Tuning a minibinder against a 2Fe-2S ferredoxin-type protein

The target is a 2Fe-2S ferredoxin-type domain-containing protein from Bacteroidota: MPKIVIENLYNKDLNTNPEVNKVIEIIHENKVDWMHACGKKGRCTTCMMIVESGMENLSPLTDREEFFRQSGRLKENQRLTCQAKLLKGTLRVRVHEQYKLPHMKYSD

The starting binder has 69 residues: GLSEEERREIVEDFAEHLRRYGPYYGLTKDQVKKIIDVVRNNRELTEKLIFTGPPEIIKEALKLIEENN

Co-folded model of the target and the binder:
């Protein structure tokens, strides 16, 4: 079963279910708050994750992600959680410092 | 750039974020209302928001509110 680990949230393990594979939705299904400023439609970078490992387990970049990468707003190790789908294996990520939520405690 | 519909959706999402998390930014309900109005009427702030996230936009909006008082 696919699995997500959020490193700087005390290595929190997120469970997946077969009906949900979009990363932001998996995060929310596990009752973890995650920044998003544009309705989860790929119109912003605020929902991004830093991918520590498991990039090969994600769906291909979308046109929205390609646009941001070409403009320098999405780095090689960054994906948008509202665009990326976890297809298999384990995904290990970090919350970007700029997009941390004010009510949460992070482990870094 | 952003269409008018996209801009309205982004501002609406920002407004919900501030209503939910305003207290954690140290904002009063009155400040939240004023900040939302400033962002709604300032396309440059809306376009910046999609890359910076709320904290920077809150700071900039508060400066604009202060300047008009």
């Amino acid at each position: 079963m696919p699995k997500i680990v959020i490193e700087n949230l005390y290595n929190k393990d997120l469970n997946t279910n077969p009906e949900v594979n979009k990363v932001i939705e998996i995060i929310h299904e596990n009752k973890v708050d995650w920044m998003h400023a544009c309705g989860k439609k790929g119109r912003c970078t605020t929902c991004m994750m830093i991918v520590e490992s498991g990039m090969e387990n994600l769906s291909p970049l979308t046109d929205r992600e390609e646009f941001f990468r070409q403009s320098g707003r999405l780095k090689e190790n960054q994906r948008l959680t509202c665009q990326a789908k976890l297809l298999k294996g384990t995904l290990r990520v970090r919350v970007h410092e700029q997009y941390k939520l004010p009510h949460m405690k992070y482990s870094d | 750039g952003l269409s008018e519909e996209e801009r309205r959706e982004i501002v609406e999402d920002f407004a919900e974020h501030l209503r939910r998390y305003g207290p954690y930014y140290g904002l009063t309900k009155d400040q939240v209302k004023k900040i939302i109005d400033v962002v709604r009427n300032n396309r440059e702030l809306t376009e910046k928001l999609i890359f910076t996230g709320p904290p920077e936009i809150i700071k900039e909006a508060l400066k604009l509110i202060e300047e008009n008082n």

The site is made of target loops. The binder's first helix runs past target R43, K41, A37 to G39, M35, P102 and H103, while its third helix and the following loop meet target C44, T45, F68, R73, Q98 and Y99.

All structures and effects here come from computed models and their comparison, not from measurement. Each variant is made from, and compared with, the best design so far, called the template.

What does D to L at position 13, in the first helix, do?

Result: Predicted binding is greatly improved, and this variant becomes the template. Aspartate lies against target A37 and hydrogen bonds to the backbone of C38 and G39; leucine instead rests on C38. This patch probably suits a nonpolar side chain better than a charge that must shed water.

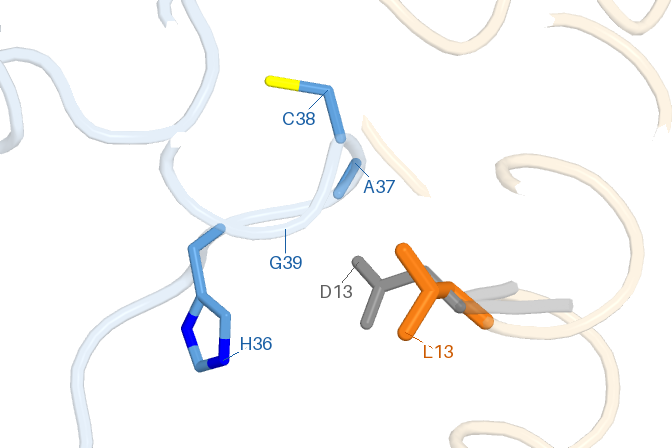
D to L at position 13 beside target H36 to G39, with the old side chain gray, the new one orange and target residues blue. These views use one predicted model apiece and draw its polar contacts as dashes; the text goes by what most predictions agree on, which may be fewer bonds.

How does I to D at position 50, in the third helix, fare?

Result: It is strongly disfavored by the calculation. Isoleucine sits against target C44 and shares a backbone hydrogen bond with T45. With aspartate the binder cannot be placed reliably, plausibly because a charge replaces nonpolar packing.

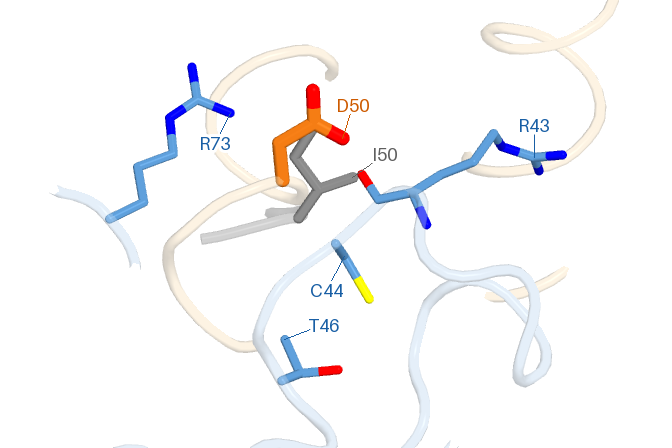
I to D at position 50, near target R43, C44, T46 and R73.

What about E to D at position 6 with G to N at position 53?

Result: Predicted binding is reduced. The shorter acid in the first helix keeps the salt bridge to target R43, and the loop asparagine adds contact with target Q98. These contacts do not explain the loss, and neither change can be singled out.

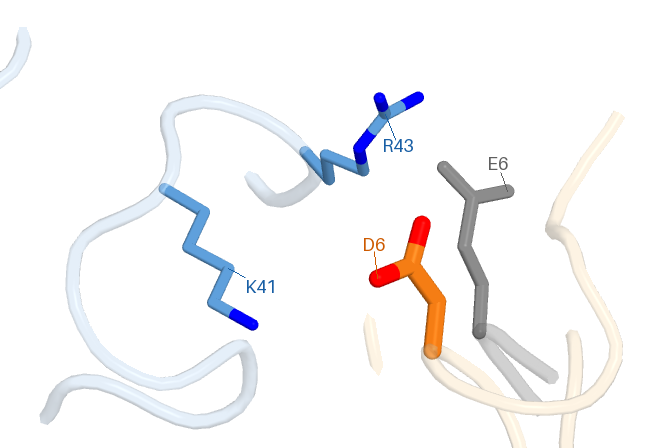
E to D at position 6, near target K41 and R43.

What follows from H to Y at position 17, in the first helix?

Result: Predicted binding is essentially unchanged, so the template keeps histidine. Histidine only grazes target L101, whereas tyrosine leans on both M35 and L101. Extra contact need not bring a gain.

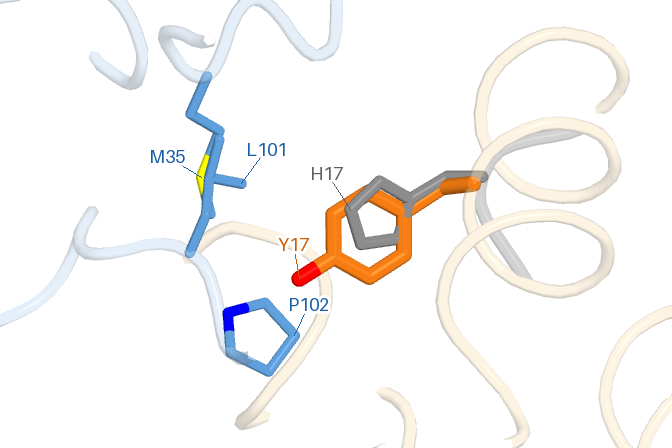
H to Y at position 17, near target M35, L101 and P102.

How do E to M at position 6 and F to M at position 51 fare together?

Result: This is a much poorer predicted binder. Binder M6 still touches target R43 but cannot form the salt bridge. In the loop, M51 keeps target R73 but loses the ring's contacts with T45 and F68 and the backbone hydrogen bond to Y99. Either change could be responsible.

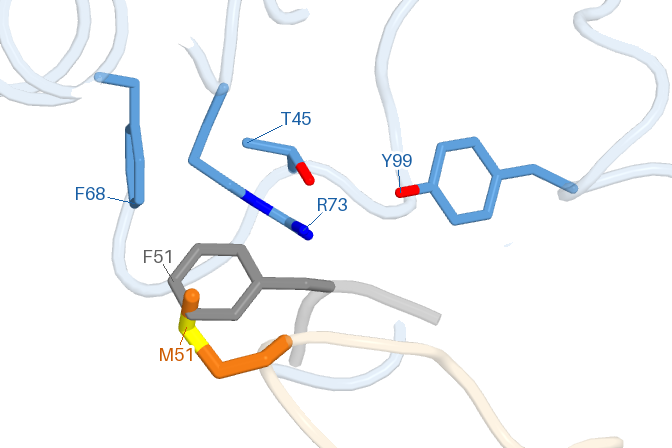
F to M at position 51, near target T45, F68, R73 and Y99.

And Y to R at position 25 with F to S at position 51?

Result: The pair is expected to hurt greatly. Arginine, like tyrosine, lies against target P102, but little serine scarcely reaches target R73, and binder I50 loses its backbone bond with target T45. The missing F51 ring is the likelier cause, though this variant does not isolate it.

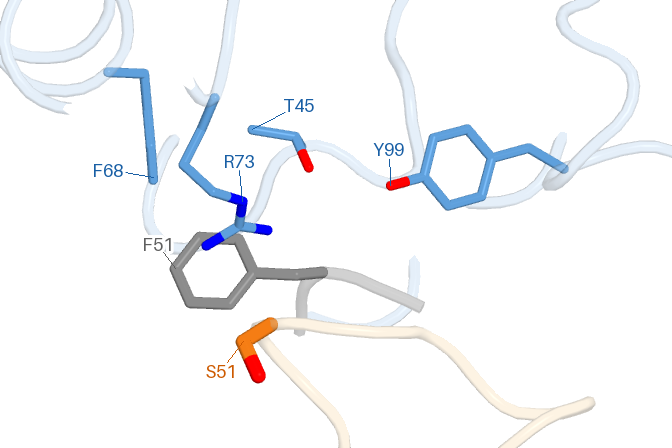
F to S at position 51, near target T45, F68, R73 and Y99.

What does L to F at position 13 do?

Result: Predicted binding is about the same, and leucine stays. The ring trades target C38 for M35, H36 and A37, suggesting that this patch accepts more than one nonpolar shape.

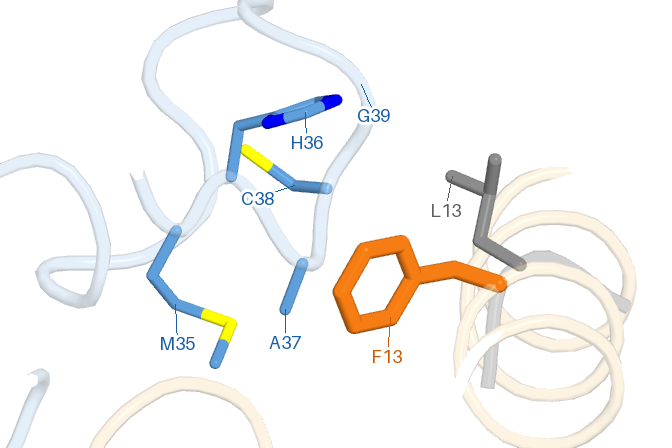
L to F at position 13, beside target M35 to G39.

What about P to M at position 54 with E to L at position 67, both in the fourth helix?

Result: Predicted binding is improved, and both changes enter the template. Proline rests on target M35, while methionine only brushes M35 and Q98; binder position 67 has no lasting target contact either way. Binder I50 and F51 gain backbone hydrogen bonds to target T45 and Q98, respectively. That segment may settle better, but neither change alone can take the credit.

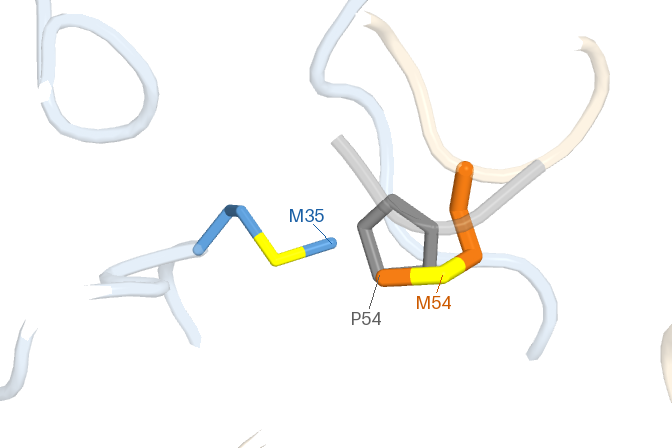
P to M at position 54, near target M35.

What happens with L to D at position 13 on this template?

Result: Predicted binding is greatly reduced. Aspartate gives up leucine's packing against target C38 and merely skims H36 to G39, again suggesting a preference for nonpolar side chains.

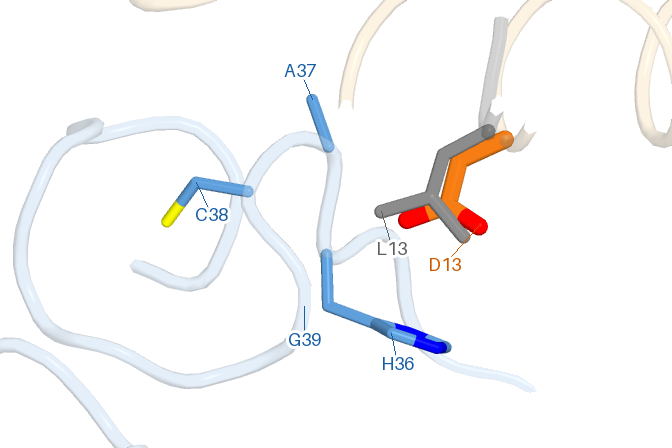
L to D at position 13, beside target H36 to G39.

How does H to Y at position 17 combine with I to L at position 50?

Result: The variant is less likely to bind, by the model. Binder position 17 shifts from target M35 to L101. Leucine keeps target C44 and the backbone pairing with T45, but loses the additional hydrogen bond to T45. This variant cannot separate the two effects.

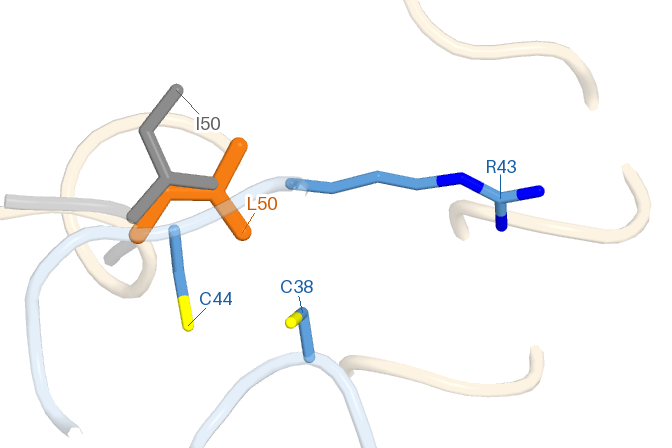
I to L at position 50, near target C38, R43 and C44.

What about I to F at position 10 with F to Y at position 14?

Result: The calculation strongly disfavors the pair. In the template's first helix, I10 touches target C38, while F14 makes no persistent target contact. The variant has no reliable placement, so there are no new contacts to read; added bulk may disturb how the helix sits.

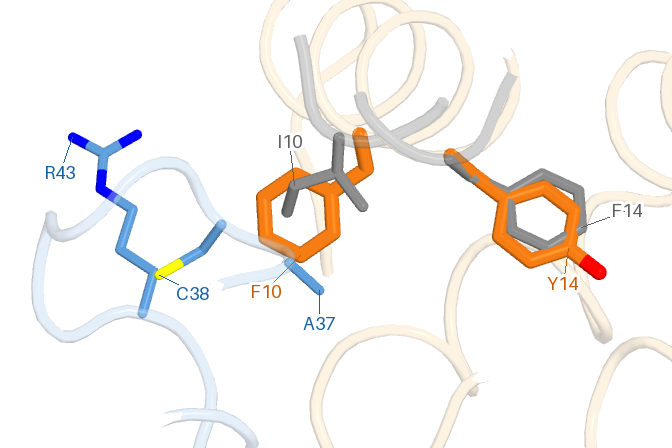
I to F at position 10 and F to Y at position 14, with target A37, C38 and R43.

What does I to L at position 50 do alone?

Result: Predicted binding is roughly unchanged, and isoleucine stays. Leucine preserves the contact with target C44 and the backbone pairing with T45, although binder I10 loses target C38. The earlier loss alongside binder Y17 therefore seems to reflect that tyrosine on this template, or the combination.

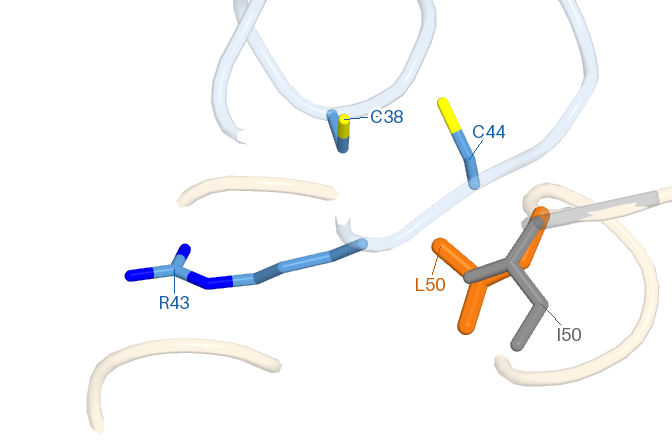
I to L at position 50, with target C38, R43 and C44.

And L to D at position 13 together with I to L at position 50?

Result: This variant is far less likely to bind, by the model. Binder L50 still meets target C44, but D13 hardly touches target A37 to G39. The single changes point to aspartate as the cause.

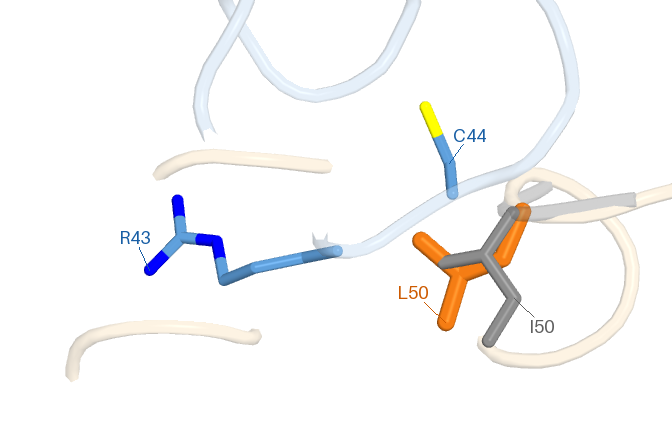
I to L at position 50, beside target R43 and C44.

How does F to Y at position 14 fare with I to L at position 50?

Result: Predicted binding is sharply reduced. Neither ring at position 14 steadily touches the target, yet binder I10 and L13 both lose target C38. Since L50 alone is tolerated, tyrosine is the likely cause, perhaps because its hydroxyl upsets packing within the binder.

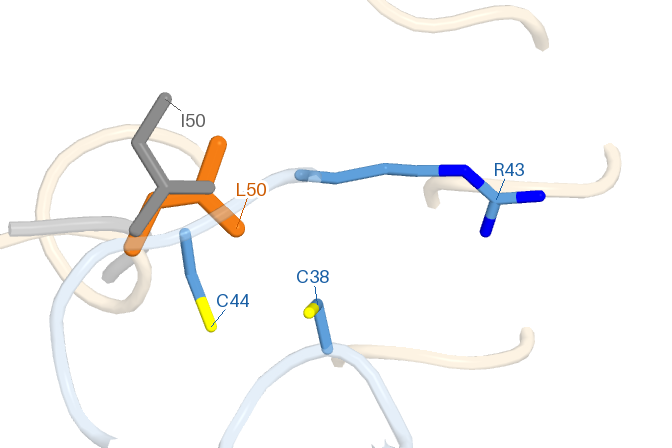
I to L at position 50, beside target C38, R43 and C44.

What does F to V at position 51 do?

Result: It gives a much poorer predicted binder. Valine keeps the backbone hydrogen bond to target Y99 but loses the one to Q98 and the packing against R73. Binder I50 also loses its backbone pairing with target T45. A short, branched side chain probably cannot replace a broad ring lying against arginine.

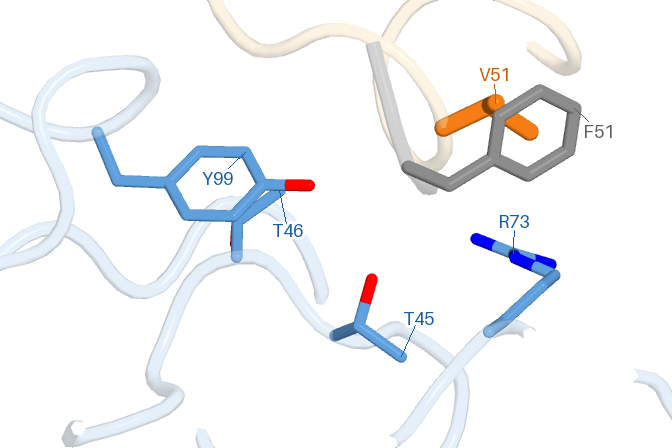
F to V at position 51, near target T45, T46, R73 and Y99.

What about I to F at position 10 with T to L at position 52?

Result: Together they are expected to hurt greatly. Phenylalanine extends the contact from target C38 to A37 and R43, while binder loop position 52 stays at the fringe of target Q98 and Y99. Binder Y21 loses target P102, but the contacts do not clearly explain so large a drop, and neither change is isolated.

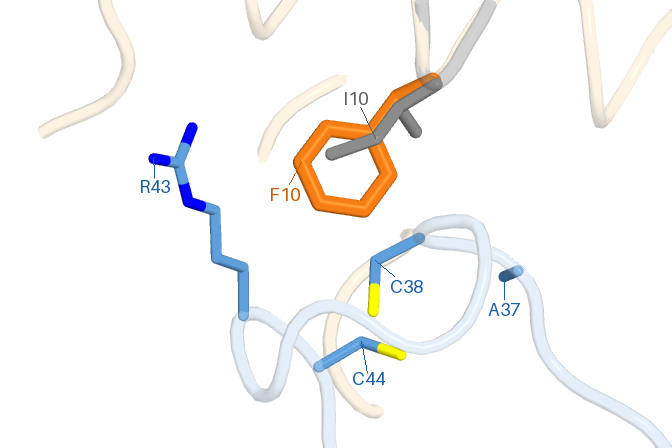
I to F at position 10, near target A37, C38, R43 and C44.

What follows from V to I at position 39, in the binder's second helix?

Result: Predicted binding is reduced. Neither side chain has a stable target contact, so the interface offers no explanation. The extra carbon may crowd the binder's own fold.

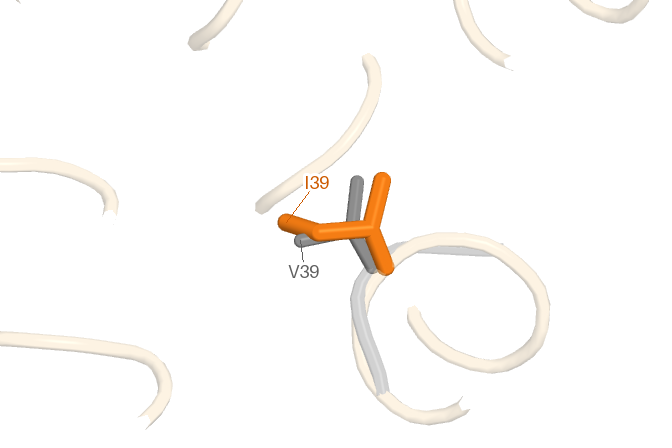
V to I at binder position 39, with no target residue close enough to draw.

The best design overall, a far better predicted binder than the start, carries D to L at position 13, P to M at position 54 and E to L at position 67: GLSEEERREIVELFAEHLRRYGPYYGLTKDQVKKIIDVVRNNRELTEKLIFTGMPEIIKEALKLIELNN

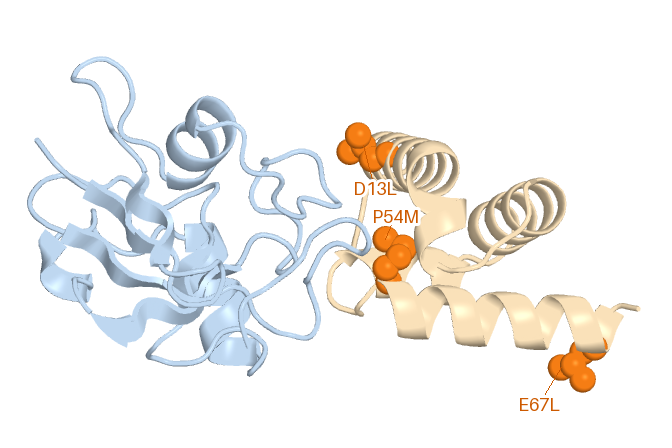
The final complex, with the target pale blue, the binder pale orange and side chains that differ from the start as orange spheres.

For this target, the predictions favor a nonpolar side chain, leucine or phenylalanine, at binder position 13, facing the target loop around C38. They favor isoleucine or leucine at position 50, against target C44 and paired with the T45 backbone, and phenylalanine at position 51, against target R73. Binder M54 and L67 are favored as a pair, apparently indirectly.

Around these, the modelled interface keeps the binder acids E6 and E9 by target R43 and K41, binder I10 on target C38, binder H17 on target M35, and the binder rings Y21, Y24 and Y25 around target P102 and H103.

The predictions argue against aspartate at binder positions 13 or 50, against giving up the ring at 51 and, less certainly, against phenylalanine at 10. They also favor leaving binder F14 and V39 alone, even though neither steadily touches the target.